The target is a Gcp-like domain-containing protein from the Parcubacteria group.

Target sequence, possibly one domain of the protein: MYLVIDVTTENPQLILYQSKKMIATYSWSGISDLSEKLLVEIDKFLAVNKIKLADVKKFRAKTNPRFMMTSNIVKTTVSILKWANG

Starting nanobody, numbered sequentially along the chain: DVQLVESGGGLVQAGGSLRLSCAASGFTLRNDYMYWGRQAPGKGREWVSGIISVFGHTAYASSVKGRFTISRDNAKNTLYLQMNNLKPEDTALYYCVKADLDIGGNPDEVNDNDYWGQGTQVTVSS

Predicted structure:
Amino acid sequence: MYLVIDVTTENPQLILYQSKKMIATYSWSGISDLSEKLLVEIDKFLAVNKIKLADVKKFRAKTNPRFMMTSNIVKTTVSILKWANG
Amino acid sequence: DVQLVESGGGLVQAGGSLRLSCAASGFTLRNDYMYWGRQAPGKGREWVSGIISVFGHTAYASSVKGRFTISRDNAKNTLYLQMNNLKPEDTALYYCVKADLDIGGNPDEVNDNDYWGQGTQVTVSS
């Protein structure tokens, strides 16, 4: 199980992959409150798909250098999630 | 405004226990990565333990693993540190910290630019 957190646009997107196949996706509008929402939205997305955080073996951030604060938030969040499962 | 108020420190003999509390306001603790840092006399700040509040996942510095337990009560917006089998080397000013996800950094290291409380003193006598 592999989670991508894509913040390349102003519509953040969560994508789950199993064996290179996309099995679920979720997006929402707005990046202004991302630091307050991201961990909770990840929790909700995993719960709806009946996946525990421990089942996610890899995490990837897809970022846009033009959105530096958004990129930092996602990279830091990925670092925390990798560390929690490491 | 983010506010973090630590309490529960004090003087305790080696082998004793203390429970630290951190009342958080100005943000929802459930949404965040929270940690305890400490600073012993004449030393730099040291990361002690962290928790991802929404998931309940915890981690500990090797020096405290098995003796300290981090926890939180999301409904009370409060972070805790249960400290058992205290040693003189645990003597320090203990800080409750809210990670600032905007500035990045490693989760198992302190970042001086995170949001820090005023601290509560723990003194362990031999």

All structures here are computed, and so is every verdict on whether a mutation strengthens, weakens or maintains binding; nothing is measured.

The first design makes D32N in the nanobody's CDR1, where the aspartate only grazes the target's L39. Predicted affinity increases, and this design becomes the baseline. N32 forms a hydrogen bond to the target's E36, and the binder's L101 gains contact with the target's I73. The likely benefit is that a neutral amide of similar size can donate a hydrogen bond to a glutamate that aspartate would repel.

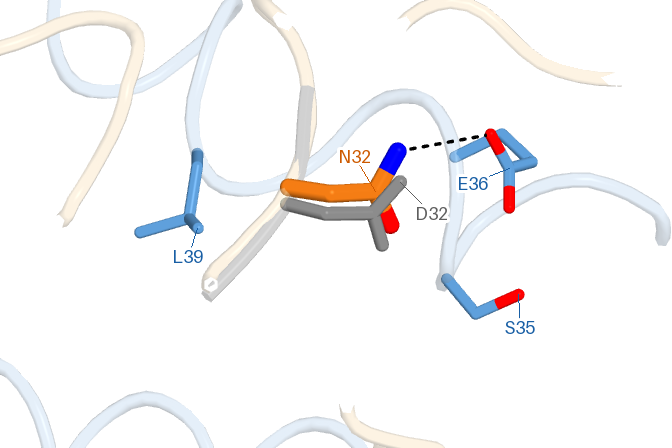
D32N near the target's S35, E36 and L39, with the old side chain in gray, the new one in orange and target residues in blue. These views use one predicted model apiece and draw its polar contacts as dashes; the discussion ignores those that don't recur across predictions.

Y33I changes the next CDR1 residue, a tyrosine resting against the target's I80 and W83. Predicted affinity decreases, so Y33 stays. Isoleucine keeps I80 and reaches the target's L39 but loses W83, while the binder's L101 and G104 lose their backbone hydrogen bonds to the target's T76. A short, branched side chain seems unable to cover the surface that the ring does.

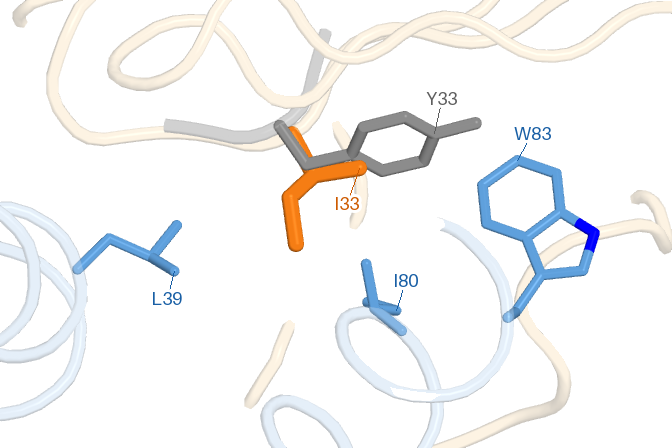
Y33I with the target's L39, I80 and W83.

In CDR2, F55Y adds a hydroxyl to a phenylalanine that lies against the target's D43, L53 and L81. The result is a decrease in predicted affinity, and the mutation is dropped. Y55 still touches D43 and L53 and makes a hydrogen bond to the D43 backbone, but the L81 contact is gone. The new bond probably does not repay the cost of fitting a polar group among leucines.

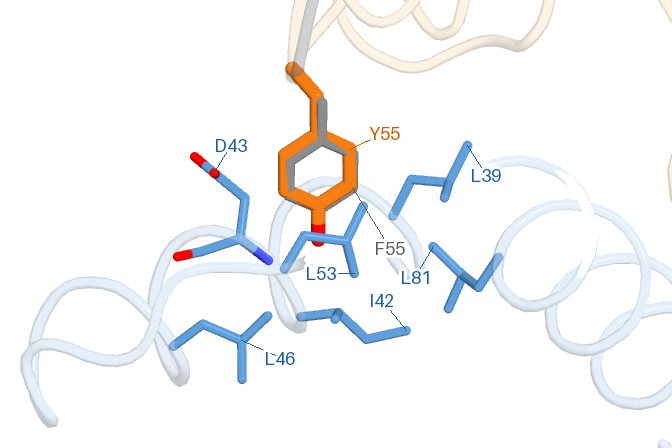
F55Y with the target's L39, I42, D43, L46, L53 and L81.

F55N replaces the same ring, with its contacts to D43, L53 and L81, by a small amide. Predicted affinity decreases, and the baseline keeps F55. Asparagine only brushes D43 and L53. The binder's I52 also comes away from the target's L39, and its G104 loses the bond to T76. Both replacements at 55 add polarity and give up L81, which suggests that this site prefers a large, wholly nonpolar side chain.

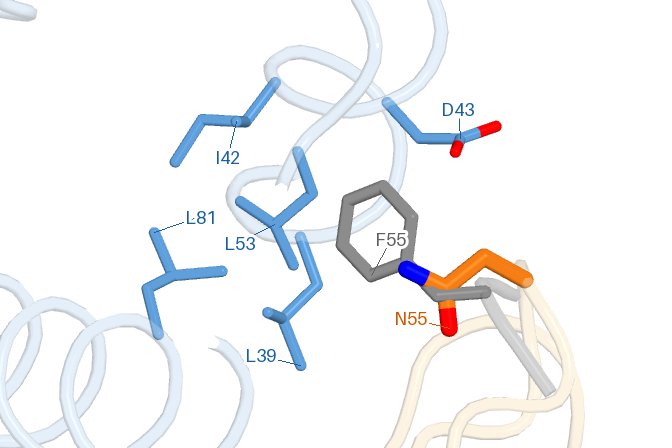
F55N with the target's L39, I42, D43, L53 and L81.

T28N alters a CDR1 threonine that makes only glancing contact with the target's E36. Predicted affinity holds steady, and the mutation is not kept. Asparagine is just as marginally engaged, so the position appears too peripheral for an exchange of small polar residues to matter.

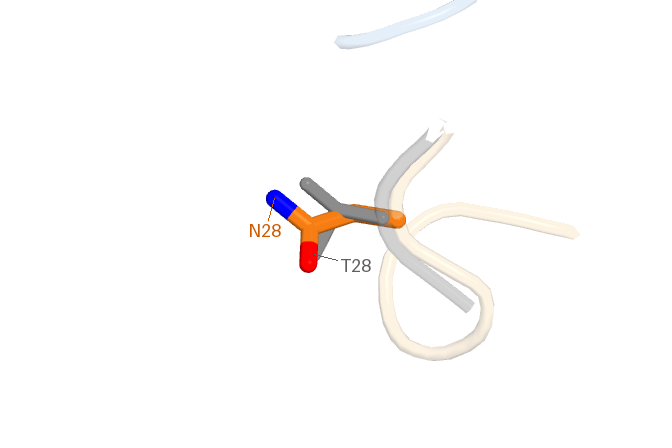
T28N, with no target residue close enough to be drawn.

N31Y, also in CDR1, replaces an asparagine that hydrogen-bonds to the backbone of the target's E36 and touches V40. With it, predicted affinity decreases, so N31 remains. Tyrosine keeps V40 but loses the hydrogen bond. The binder's I52, F55 and H57 gain contacts with the target's L81, L46 and N85 respectively, while its V54 leaves L39 and its L101 and D102 lose backbone bonds to T76 and N72. Such widespread changes suggest that the ring shifts the nanobody on the target.

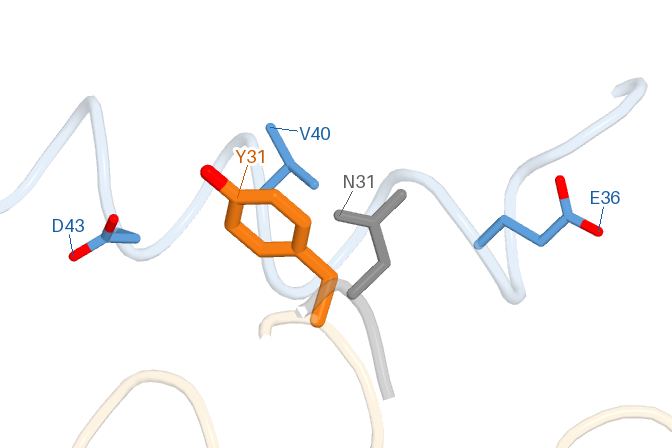
N31Y with the target's E36, V40 and D43.

G104L puts a side chain on a CDR3 glycine whose backbone hydrogen-bonds to the target's T76. Predicted affinity is essentially unchanged, and the baseline stands. L104 leans on the target's K75, and the backbone bond to T76 now comes from the binder's I103, while L101 loses the target's I73. The loop seems to accommodate leucine by trading contacts of similar worth.

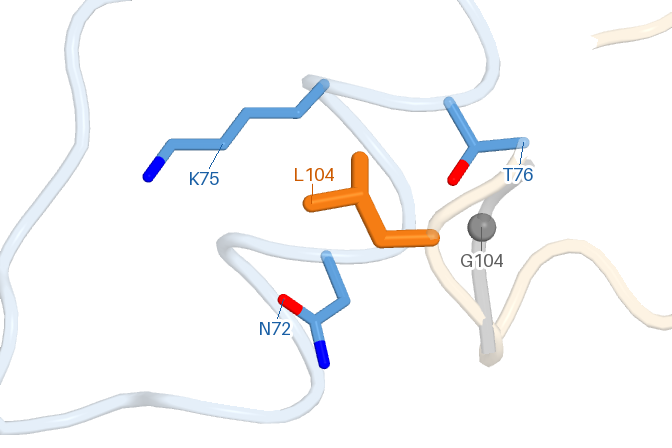
G104L with the target's N72, K75 and T76.

V54I enlarges a CDR2 valine that sits against the target's L39 and D43. This design decreases predicted affinity and is set aside. Isoleucine retains those contacts and adds the target's V40, but the binder's L101 and G104 lose their backbone bonds to T76. The space may already be full with valine, so that even one more carbon disturbs how the other loops sit.

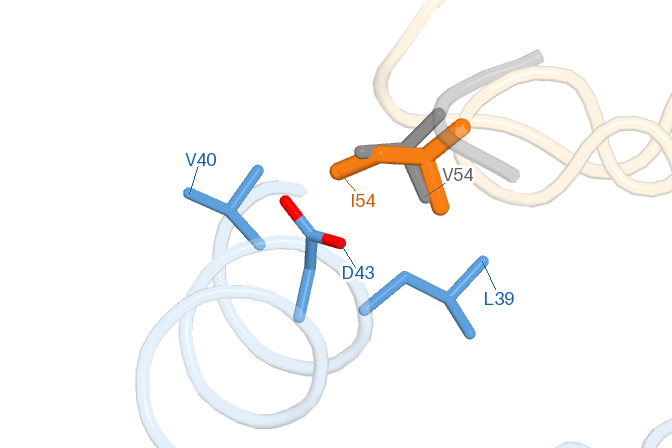
V54I with the target's L39, V40 and D43.

D102K reverses the charge of a CDR3 residue that touches the target's M69 and I73 and makes a backbone hydrogen bond to N72. Predicted affinity increases, making D32N/D102K the baseline. Lysine keeps the same partners, and the binder's G104 loses its bond to T76, so the contacts alone do not explain the gain. Lysine's long aliphatic stem may suit methionine and isoleucine better than a short carboxylate does, or the change in charge may help.

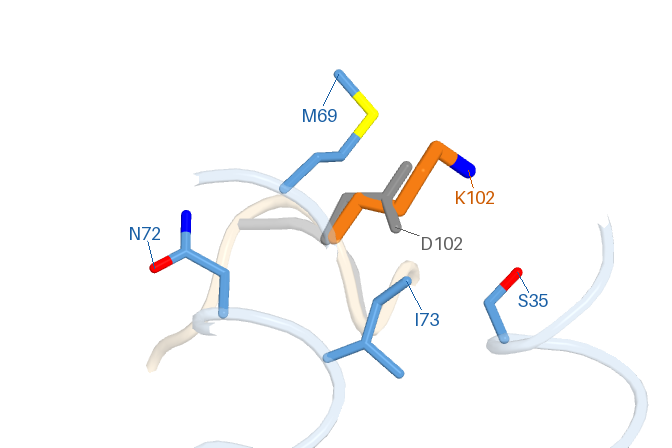
D102K with the target's S35, M69, N72 and I73.

N32Y revisits CDR1, replacing the asparagine that hydrogen-bonds to the target's E36. Predicted affinity decreases sharply, and N32 is retained. Tyrosine lies against E36 without bonding to it, and a salt bridge between the binder's K98 and E36 disappears too. Taken with D32N, this suggests that the glutamate needs a compact hydrogen-bond donor here, one that leaves room for the lysine.

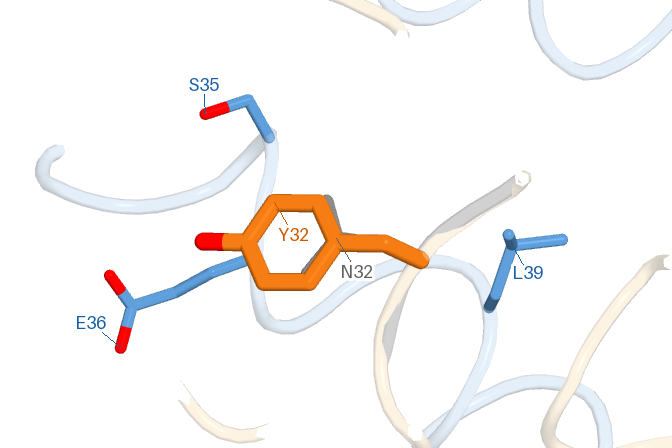
N32Y with the target's S35, E36 and L39.

I52Y introduces an aromatic ring at a CDR2 isoleucine that contacts the target's L39 and I80. A large decrease in predicted affinity follows, and the mutation is discarded. The model cannot place this nanobody reliably on the target, so there are no new contacts to interpret. Tyrosine is plausibly too bulky for a position nestled against those aliphatic side chains.

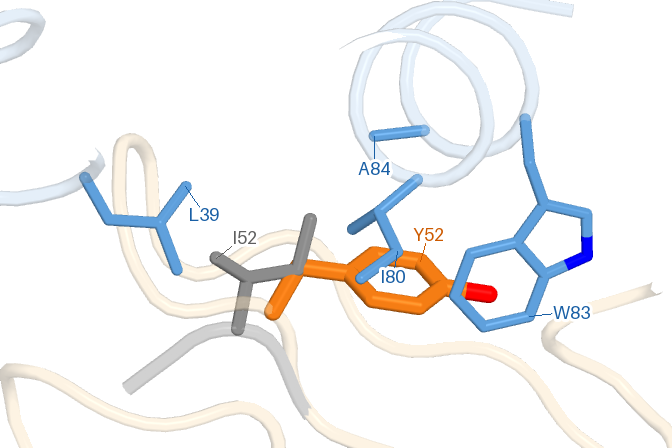
I52Y laid onto the earlier design's pose, with the target's L39, I80, W83 and A84.

S53V changes the neighbouring CDR2 serine, which has no consistent contact with the target. Predicted affinity increases, and the baseline becomes D32N/S53V/D102K. Valine makes no consistent contact either, leaving the gain without a direct explanation. One possibility is that its branched side chain steadies the loop that presents the binder's I52, V54 and F55.

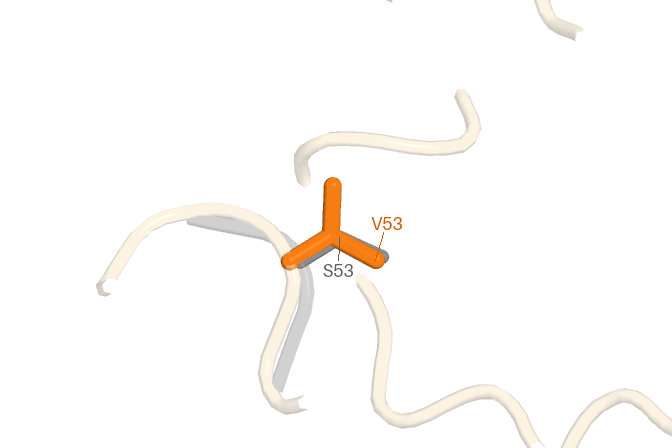
S53V, with no target residue near enough to be drawn.

D108M replaces a CDR3 aspartate lying against the target's W83. Here predicted affinity decreases, so D108 stays. Methionine also touches W83, but the framework residue W47 loses its own contact with that tryptophan, and the binder's L101 loses the target's S35. Although methionine usually pairs well with an aromatic ring, the longer side chain may unsettle the residues already gathered around this one.

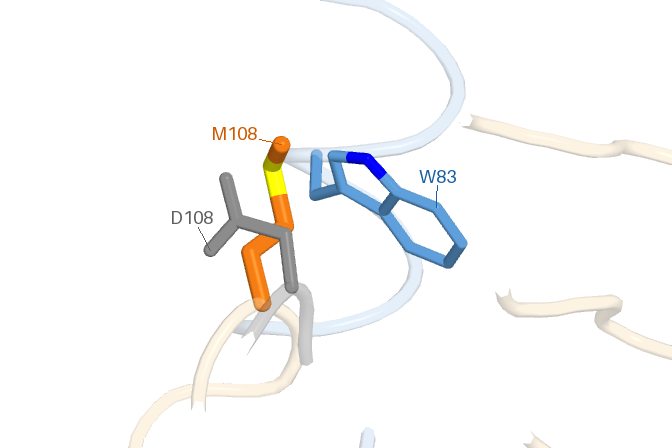
D108M with the target's W83.

Y33F removes the hydroxyl from the CDR1 tyrosine that rests on the target's I80 and W83. There is no appreciable change in predicted affinity, and the baseline keeps Y33. Phenylalanine preserves the same contacts. Set beside Y33I, this points to the aromatic ring as the useful part of the residue, with the hydroxyl contributing little.

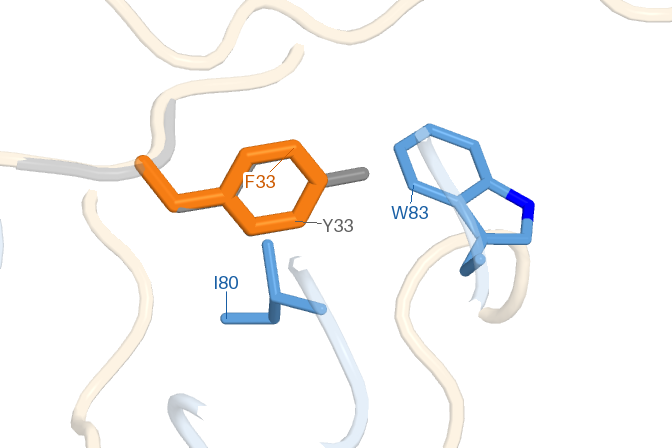
Y33F with the target's I80 and W83.

V54Y places a ring at the CDR2 valine that meets the target's L39 and D43. Predicted affinity decreases steeply, and V54 is kept. Tyrosine adds contact with the target's V40 and a hydrogen bond to D43, and the binder's F55, L101 and P107 gain interactions with L39, I73 and S79 respectively. However, the binder's R30 loses its salt bridge to D43, and its N31 loses both the E36 backbone bond and V40. As with V54I, extra bulk seems to buy local contact at the expense of polar interactions elsewhere.

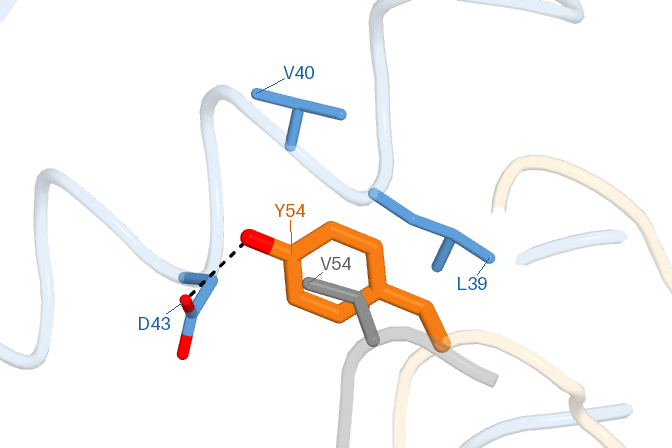
V54Y with the target's L39, V40 and D43.

N31W substitutes tryptophan for the CDR1 asparagine that bonds to the target's E36 backbone and touches E36 and V40. The outcome is a decrease in predicted affinity, leaving the baseline as it is. W31 spreads over the target's L39, V40 and D43, and the binder's I52, H57 and P107 pick up L81, N85 and S79 respectively. The E36 backbone bond goes, however, along with the binder's K98 salt bridge to E36, its V54 contact with L39 and its L101 contact with S35. Like tyrosine, tryptophan appears to shift the interface at the cost of a well-placed hydrogen bond.

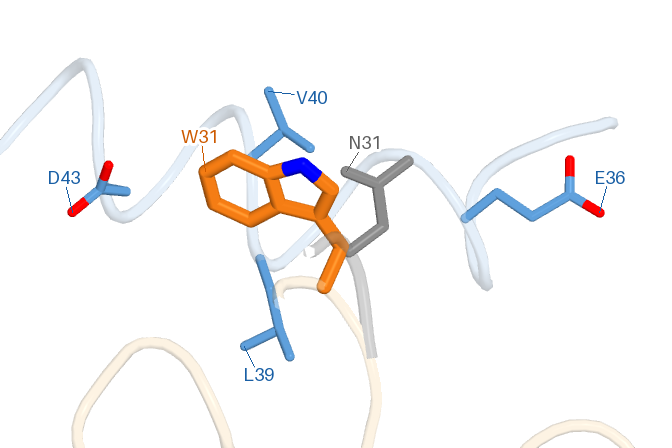
N31W with the target's E36, L39, V40 and D43.

G104N changes the CDR3 glycine, which in this baseline only skims the target's T76. Predicted affinity stays about level, and the mutation is not adopted. Asparagine hardly engages T76 either. The binder's L101 loses contact with the target's I73 and T76, and its K102 loses the backbone bond to N72, so this stretch of loop can apparently loosen at little cost.

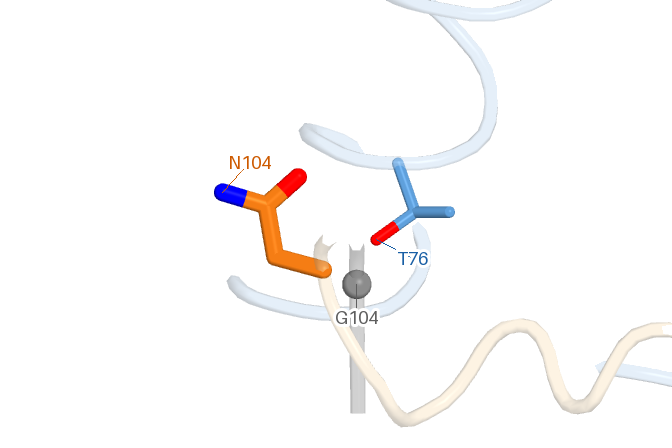
G104N with the target's T76.

P107F replaces a CDR3 proline set against the target's I80 and W83. Predicted affinity decreases by a wide margin, so proline remains. Phenylalanine touches the same residues, but the binder's W47 loses W83 and its F55 loses a contact with the target's I42. Proline probably offers a compact fit and a constrained backbone that a protruding aromatic ring cannot reproduce.

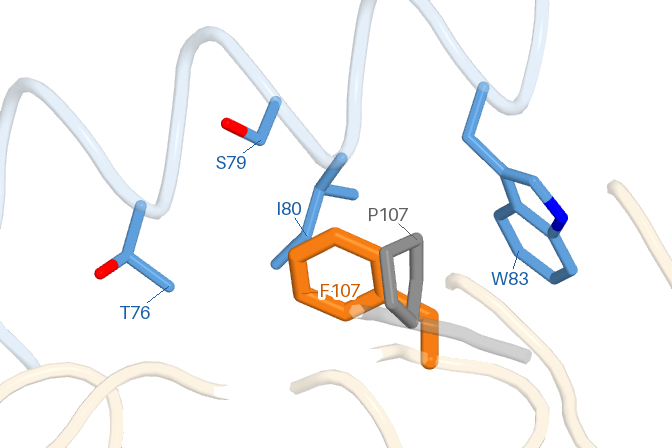
P107F with the target's T76, S79, I80 and W83.

G104S gives a small polar side chain to the glycine at the fringe of the target's T76. The design leaves predicted affinity much as it was, and G104 stays. Serine likewise barely reaches T76. The binder's I103 gains a backbone bond to T76, while its L101 loses side-chain packing there and its K102 loses the bond to N72. With leucine, asparagine and serine all tolerated, the side chain at 104 seems to matter little.

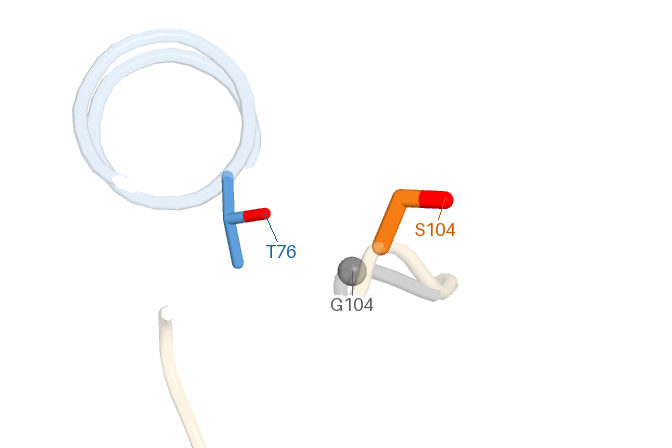
G104S with the target's T76.

The best design is D32N/S53V/D102K, which has a confidently modelled interface and a large increase in predicted affinity over the starting nanobody.

Final sequence: DVQLVESGGGLVQAGGSLRLSCAASGFTLRNNYMYWGRQAPGKGREWVSGIIVVFGHTAYASSVKGRFTISRDNAKNTLYLQMNNLKPEDTALYYCVKADLKIGGNPDEVNDNDYWGQGTQVTVSS

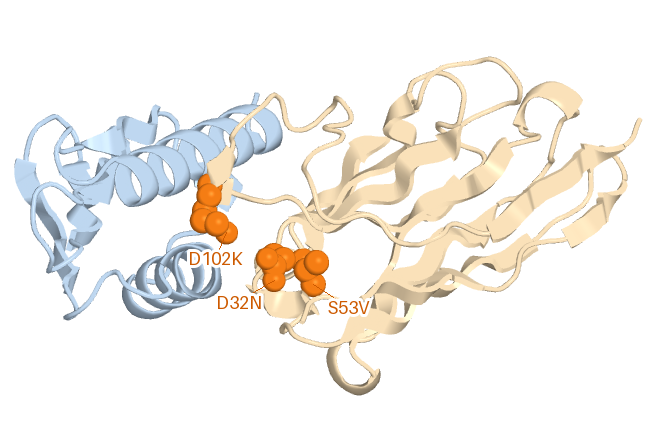
The whole final complex, with the target in pale blue, the binder in pale orange and the side chains that differ from the start as orange spheres.

On this helical target surface, the predictions favor close-fitting nonpolar side chains over L39, L53, I80, L81 and W83. The binder supplies them with an aromatic ring at 33, either tyrosine or phenylalanine, compact aliphatic residues at I52 and V54, phenylalanine at 55 and proline at 107. Its W47, A59 and D108 complete the surroundings of the target's W83.

The target's acidic residues are best met, in these models, by hydrogen-bond donors and positive charges: the binder's N31, N32 and K98 at E36, and its R30 at D43. In CDR3, L101 and K102 cover the target's M69, I73 and T76, with lysine favored over aspartate at 102. Valine is favored over serine at 53 despite making no consistent contact, while 28 and 104 tolerate the substitutions tried.

The predictions argue against aspartate at binder position 32, aromatic rings at 31, 32, 52 and 107, enlarging V54, methionine at 108, removing the ring at 33 and adding polarity at 55. A bigger side chain often gains contacts here while predicted affinity decreases, so each new contact should be weighed against what it displaces, especially the polar interactions with the target's E36 and D43.